# Design review: a nanobody against a HicB-like antitoxin

The nanobody covers a surface made of β-strands, an adjoining loop and one face of a helix, where nonpolar side chains lie between charged ones. The target is a HicB-like antitoxin domain-containing protein from candidate-phyla bacteria.

Target sequence: MKKTGTAHKIYNYIAIFDPAEEGGFNVSFPAFPGCVTFGKTFEEAKGKAREVLGLWLEELFARRERIPMRKSRPIIDEVEVTVRTR

Starting nanobody (VHH): QVQLQESGGGLVQAGGSLRLSCAASGSIPSNVQRGWYRQAPGKQREFVAISYLDITLYAGSVKGRFTISRDNAKNTVYLQMNSLEPEDTAVYYCNVWQNNKFYWGQGTQVTVSA

Structure prediction before any mutation:
């Protein structure tokens, strides 16, 4: 991380975009329970996700709280199974 | 099923104050997000304030003027709005994030006249 007069650091966290019943997407962050938002389109939801995550991290820094960190990125995948349901 | 009821909206002059209340039917755990959003005519619904445990967040346009708070005994969340400006005119909605979805109130109108 390089610092100048105004320090900035880049943070990356997994966001989950779940299609909402009423349309659009609900956004959540597994690393930050309670950090959720909503957008009427995927592009809007991405913008709102950046906004709320940024504010969340700034608040945690202001409170001097620990920020969840990972050494490696998780792998998110689908696992398909076939089951008899009748 | 949680139901939310906003109250406290109305007409106020610029520079004035209002306090919105959001009462919930049924118990809401302390570890879920409660929030306030607003929507002006022709605009997208926008985030205003969020409360989660002891964390509070505010949209930049309202920070320093609005305060979200909770009264868990009354199952109610509040929005204290000070130094109101005409640009704060909107329908204000409270919500709760639970069971992977937002539950919304019906909204309360806030109108700020110059």
């Amino acid at each position: 991380m390089k610092k100048t007069g105004t320090a900035h650091k880049i943070y990356n966290y997994i966001a989950i975009f779940d299609p909402a019943e009423e349309g659009g997407f609900n956004v959540s962050f597994p690393a930050f329970p309670g950090c959720v938002t909503f957008g009427k389109t995927f592009e809007e939801a991405k913008g709102k996700a950046r906004e709320v995550l940024g504010l969340w991290l700034e608040e945690l820094f202001a409170r001097r709280e620990r920020i969840p960190m990972r050494k490696s990125r998780p792998i998110i995948d689908e696992v398909e199974v076939t089951v008899r349901t009748r | 099923q949680v139901q939310l009821q906003e109250s406290g909206g109305g007409l106020v002059q610029a520079g004035g104050s209002l306090r919105l209340s959001c009462a919930a039917s049924g118990s809401i755990p302390s570890n879920v997000q409660r929030g306030w959003y607003r929507q002006a005519p022709g605009k997208q619904r926008e985030f205003v304030a969020i409360s989660y445990l002891d964390i509070t967040l505010y949209a930049g346009s309202v920070k320093g003027r609005f305060t979200i708070s909770r009264d868990n005994a009354k199952n109610t969340v509040y929005l204290q709005m000070n130094s109101l400006e005409p640009e704060d005119t909107a329908v204000y909605y409270c919500n709760v994030w639970q069971n992977n979805k937002f539950y919304w109130g019906q909204g309360t109108q806030v109108t700020v006249s110059a």

All structures and binding outcomes described here are computed predictions, not measurements. Residues are numbered sequentially along each chain, without an antibody numbering scheme. Each step mutates the template, meaning the best nanobody so far, which is replaced only where stated.

## 1. Tyr52Gln/Phe102His

Tyr52 in CDR2 rests against target Pro33, Gly34 and Trp56, while Phe102 in CDR3 covers target Asn26, Val36, Thr37 and Phe38. The Tyr52Gln/Phe102His variant's predicted engagement with the target fades sharply. No reliable binding arrangement emerges. Both replacements are more polar and may pack poorly, but their effects cannot be separated.

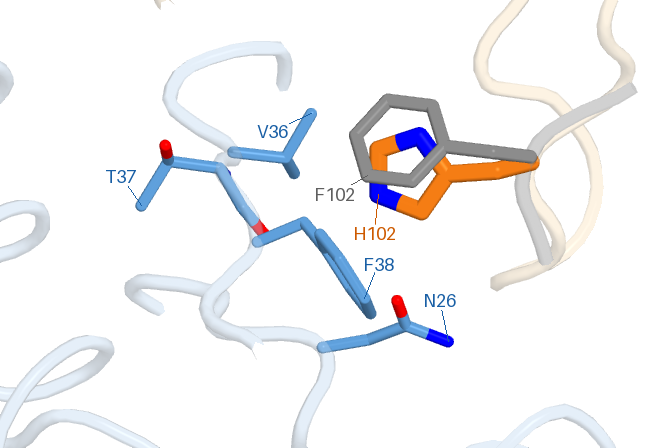
Phe102His laid onto the template's pose, with the old side chain gray, the new one orange, and target Asn26, Val36, Thr37 and Phe38 blue. Dashes in these pictures mark polar contacts in a single prediction; some don't hold up in repeat predictions, and the text doesn't count them.

## 2. Phe102Thr

Phe102Thr puts a small polar side chain in place of the ring that meets target Asn26, Val36, Thr37 and Phe38. In this variant, the modelled interaction is weakened. The nanobody cannot be placed with confidence, and threonine probably offers too little nonpolar surface for these strands.

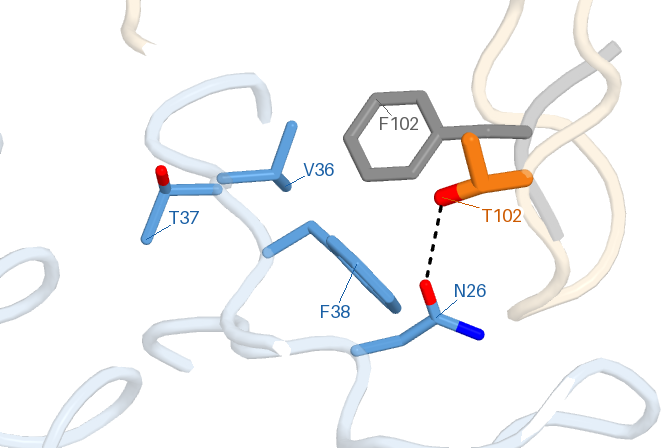
Phe102Thr beside target Asn26, Val36, Thr37 and Phe38.

## 3. Asp54Tyr/Tyr58Phe

In CDR2, Asp54 forms a salt bridge and a backbone hydrogen bond with target Arg63, close to the like-charged target Glu65. Binder Tyr58 grazes target Leu55. Predicted affinity for Asp54Tyr/Tyr58Phe is essentially unaltered.

Tyr54 keeps the backbone bond, lies against Arg63 and Glu65, and hydrogen-bonds to the latter, while Phe58 stays peripheral. Elsewhere, binder Gln33 and Gln44 lose hydrogen bonds and gain packing. The new contacts may offset the lost ones, including the salt bridge.

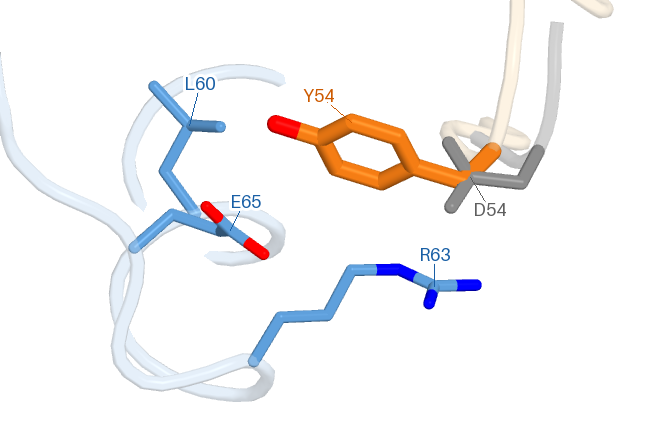
Asp54Tyr with target Leu60, Arg63 and Glu65.

## 4. Leu57Ile

Leu57Ile moves the branch point of a CDR2 side chain seated on Leu55, Trp56 and Glu59 of the target helix. This form is predicted to perform better than the template, and replaces it.

Ile57 touches the same residues, while binder Gln33 gains packing on target Gly34 and loses its hydrogen bonds to the target backbone. The contacts do not clearly explain the gain, though isoleucine may fit the helix more closely.

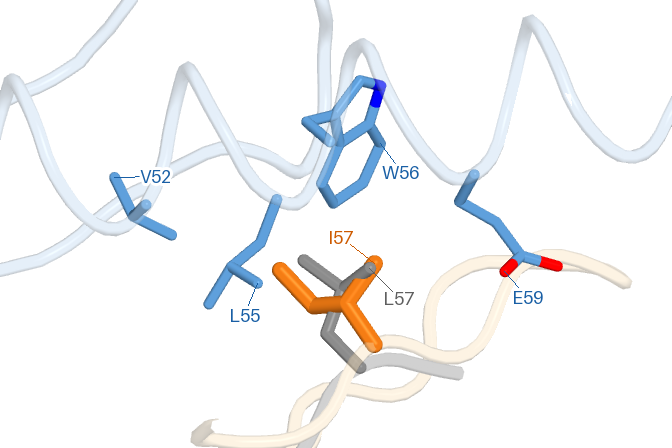
Leu57Ile against target Val52, Leu55, Trp56 and Glu59.

## 5. Asp54Ala/Phe102Ala

Asp54Ala/Phe102Ala removes both the charge paired with target Arg63 and the ring lying across the target strands. The variant's engagement is expected to fade.

Ala54 retains the backbone bond to Arg63 without the salt bridge, and Ala102 only brushes target Asn26. Lost packing at 102 would agree with step 2, although either mutation could contribute.

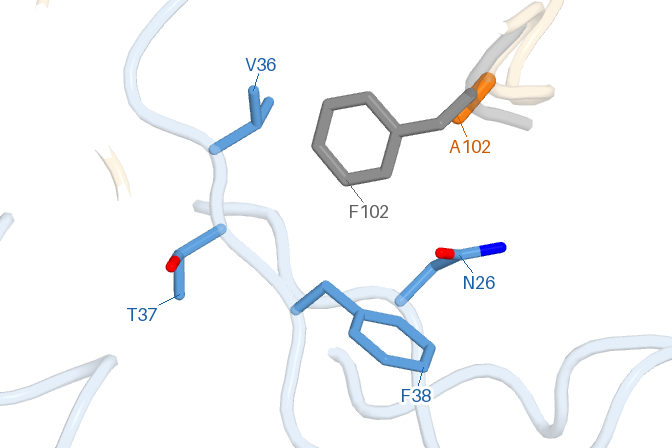
Phe102Ala with target Asn26, Val36, Thr37 and Phe38.

## 6. Asn100Ser

Asn100Ser shortens a CDR3 residue that scarcely reaches target Asn26. In this variant, the computed interaction is preserved. Ser100 skims target Asp18 and Asn26, and binder Trp97 adds contact with target Ser28. Either small polar residue seems acceptable at this edge.

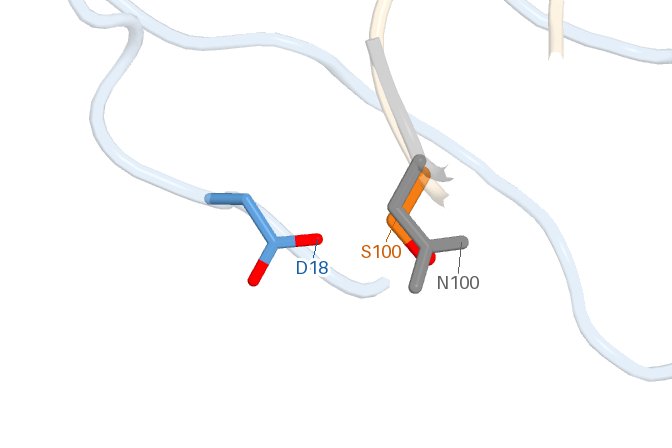
Asn100Ser near target Asp18.

## 7. Ile57Trp

Ile57Trp puts a double ring where isoleucine meets target Leu55, Trp56 and Glu59. Predicted affinity is severely compromised. No dependable complex is found, plausibly because tryptophan is too bulky to let CDR2 settle on the helix.

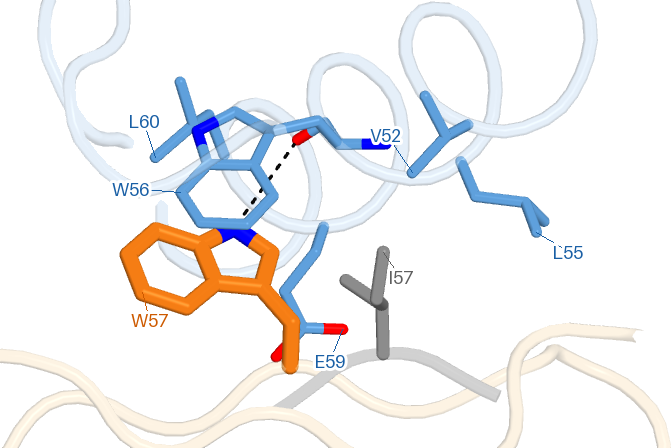
Ile57Trp with target Val52, Leu55, Trp56, Glu59 and Leu60.

## 8. Ile57Tyr

Ile57Tyr brings a single hydroxyl-bearing ring to the same contact with target Leu55, Trp56 and Glu59. Against the target, this form is predicted to perform far worse than the template. Its placement is also uncertain. Together, the two aromatic variants suggest a space suited to a compact aliphatic side chain.

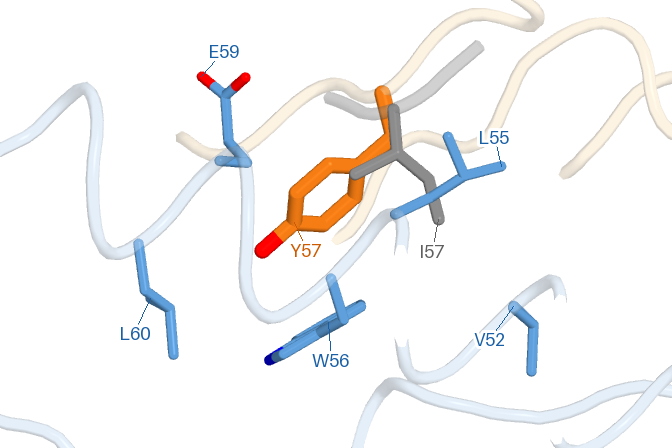
Ile57Tyr with target Val52, Leu55, Trp56, Glu59 and Leu60.

## 9. Tyr52Gln/Ala59Trp

Binder Tyr52 contacts target Pro33, Gly34 and Trp56, while Ala59, also in CDR2, lightly touches target Glu51 and Leu55. The Tyr52Gln/Ala59Trp variant's modelled engagement falls steeply, leaving no trustworthy pose. Tyr52Gln is shared with step 1, which casts suspicion on losing the ring, but crowding by Trp59 could also be responsible.

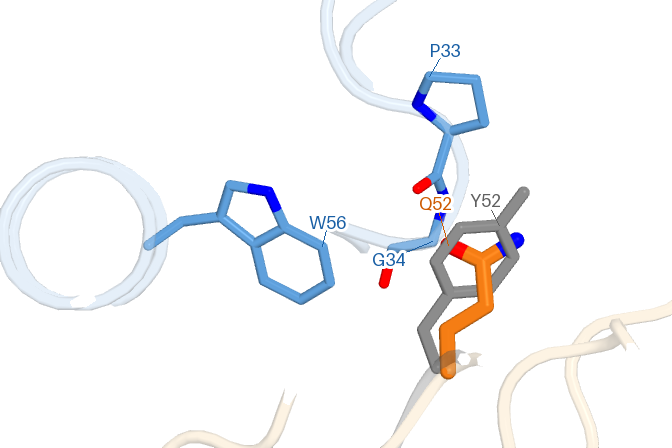
Tyr52Gln beside target Pro33, Gly34 and Trp56.

## 10. Tyr52Phe

Tyr52Phe removes only the hydroxyl from the ring against target Pro33, Gly34 and Trp56. The predicted interaction is preserved. Phe52 keeps those partners, suggesting that the ring supplies the useful contact and the hydroxyl is dispensable.

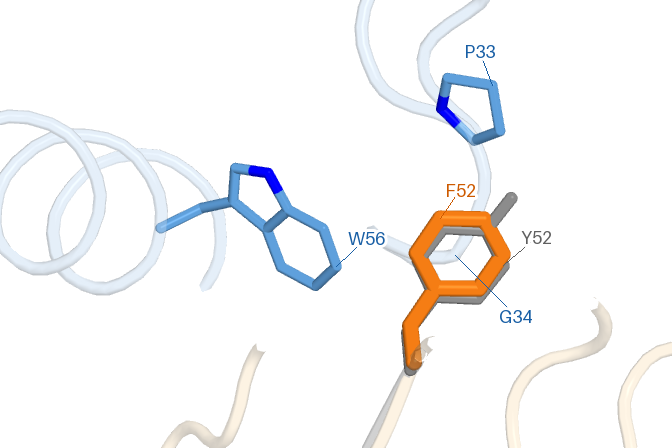
Tyr52Phe beside target Pro33, Gly34 and Trp56.

## 11. Trp97Gly

Trp97Gly deletes the CDR3 side chain resting on target Asn26 and Val36. Expected affinity is compromised, and the binding geometry is unresolved. Glycine gives up the indole's packing surface and may also loosen the loop.

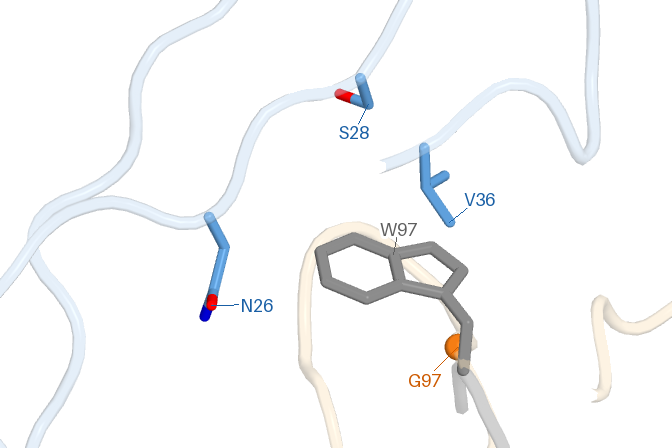
Trp97Gly with target Asn26, Ser28 and Val36.

## 12. Trp97Ile

Trp97Ile offers target Asn26 and Val36 a branched aliphatic group in place of the indole. This form is computed to perform far worse than the template, again without a convincing pose. Nonpolar character alone appears insufficient here, where the strands may favor a broad, flat ring.

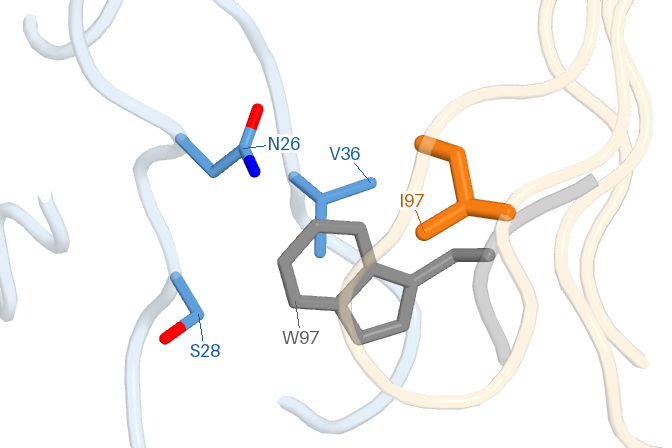
Trp97Ile with target Asn26, Ser28 and Val36.

## 13. Ile55Val

Ile55Val trims a CDR2 side chain that leans on target Trp56. The variant's predicted engagement remains steady. Val55 still reaches Trp56 and also meets target Glu59, so the extra carbon seems unnecessary.

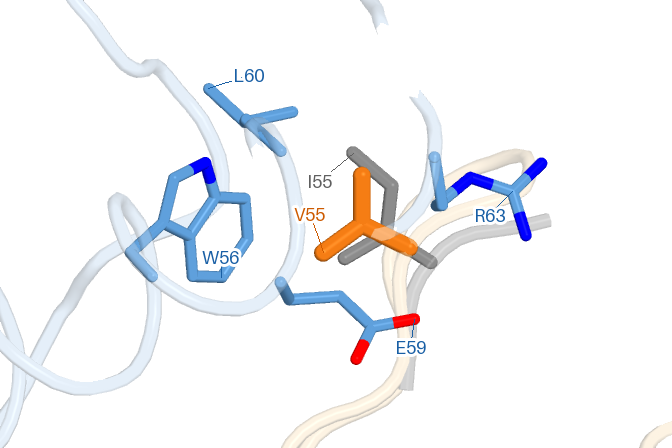
Ile55Val with target Trp56, Glu59, Leu60 and Arg63.

## 14. Ile50Val

Ile50Val makes the same trim at a CDR2 residue in marginal contact with target Gly34, Val36, Val52 and Trp56. In this variant, the modelled interaction is weakened.

Val50 no longer reaches Val36 or Val52, and binder Phe102 loses its packing against target Asn26. Even light contacts may matter where a side chain fills space between the target's strand and helix.

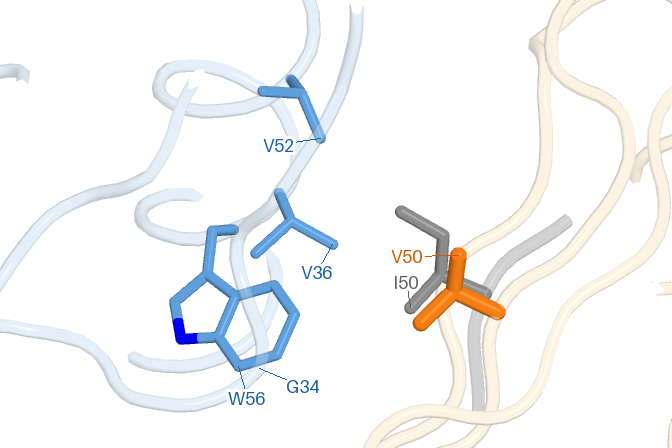
Ile50Val among target Gly34, Val36, Val52 and Trp56.

## 15. Gln98Arg

Gln98Arg adds positive charge at a CDR3 position with no persistent target contact. Computed affinity is essentially unaltered. Arg98 finds no lasting partner either, which probably explains the tolerance.

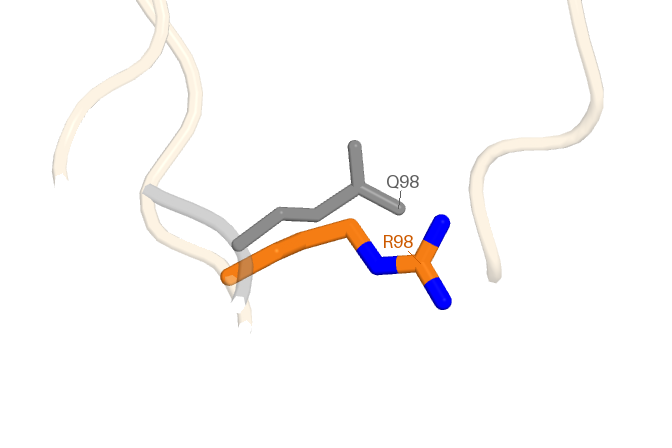
Gln98Arg, with no target residue near enough to draw.

## 16. Phe102Leu

Phe102Leu exchanges the ring on target Asn26, Val36, Thr37 and Phe38 for a smaller nonpolar side chain. This form is predicted to outperform the template and takes its place, carrying Leu57Ile along.

Leu102 packs against Thr37, and its backbone hydrogen-bonds to Asn26. Binder Trp97 gains target Val27 and Ser28, and binder Lys101 settles against Asn26. Leucine may let CDR3 sit closer while keeping nonpolar bulk that threonine and alanine lack.

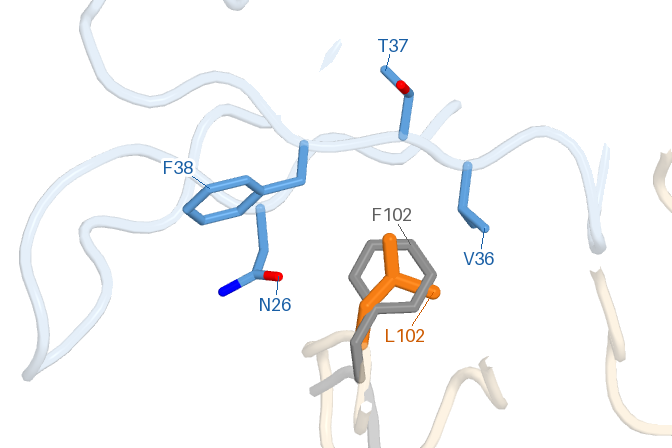
Phe102Leu with target Asn26, Val36, Thr37 and Phe38.

## 17. Gln33Ser/Ile50Leu

In this template, Gln33 in CDR1 lies against target Gly34 and Val36, and binder Ile50 against target Trp56. The Gln33Ser/Ile50Leu variant's predicted engagement intensifies, and both mutations enter the template.

Ser33 touches Gly34 and hydrogen-bonds to its backbone, while Leu50 grazes Gly34, Val36 and Trp56. Framework Phe47 gains packing against target Glu51 and Val52. The pair may seat the nanobody more snugly, but neither mutation can be credited alone.

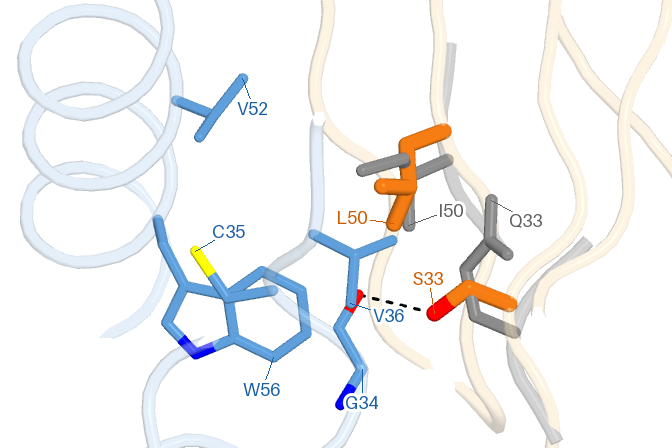
Gln33Ser/Ile50Leu with target Gly34, Cys35, Val36, Val52 and Trp56.

## 18. Ser33Met

Ser33Met replaces the hydroxyl bonded to the backbone of target Gly34 with a longer, nonpolar side chain. In this variant, the predicted interaction is weakened.

Met33 contacts target Gly34 and Val36 without the hydrogen bond. Binder Leu50 gains packing on target Trp56, but binder Phe47 and Lys101 lose their recently acquired contacts. A short polar residue seems to suit this loop better.

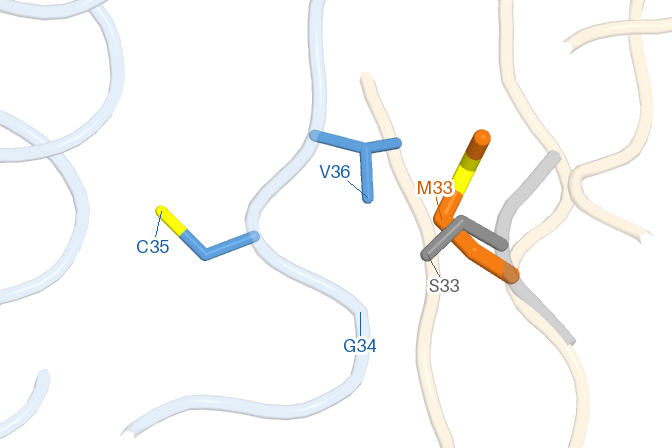
Ser33Met beside target Gly34, Cys35 and Val36.

## The resulting design and what the target favors

The best design is the step 17 template, Gln33Ser/Ile50Leu/Leu57Ile/Phe102Leu. It is predicted to bind far better than the starting nanobody, and its interface is modelled with confidence.

Final sequence: QVQLQESGGGLVQAGGSLRLSCAASGSIPSNVSRGWYRQAPGKQREFVALSYLDITIYAGSVKGRFTISRDNAKNTVYLQMNSLEPEDTAVYYCNVWQNNKLYWGQGTQVTVSA

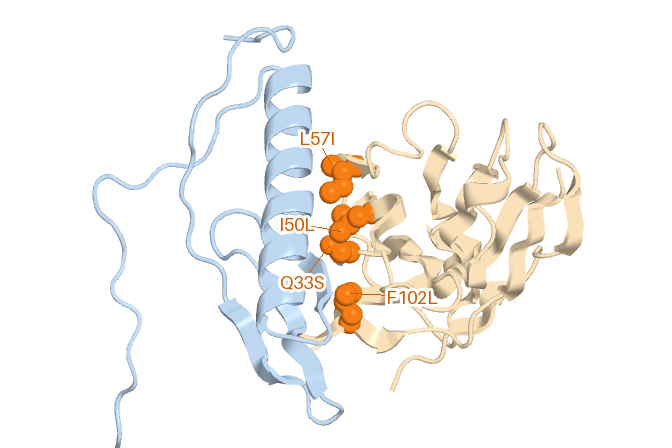
The final complex, with the target pale blue, the binder pale orange, and side chains that differ from the start as orange spheres.

Along the target helix and neighboring loop, the predictions favor isoleucine at binder position 57 and an aromatic ring, tyrosine or phenylalanine, at 52. They also favor serine at 33, bonded to the loop backbone, in combination with leucine at 50. Over the strands, they favor tryptophan at 97 and leucine at 102.

The modelled interface also draws on framework residues whose alternatives are untested. Binder Tyr37, Gln44 and Arg45 hydrogen-bond to target Thr37, Glu44 and Lys48 respectively, while binder Phe47 rests on the helix and Trp104 on target Phe38.

Binder positions 55, 98 and 100 tolerate the mutations tried, as do 54 and 58 when changed together to tyrosine and phenylalanine. The predictions argue against aromatic bulk at 57, removing the ring at 97 and probably at 52, small or polar residues at 102, valine at 50 and methionine at 33.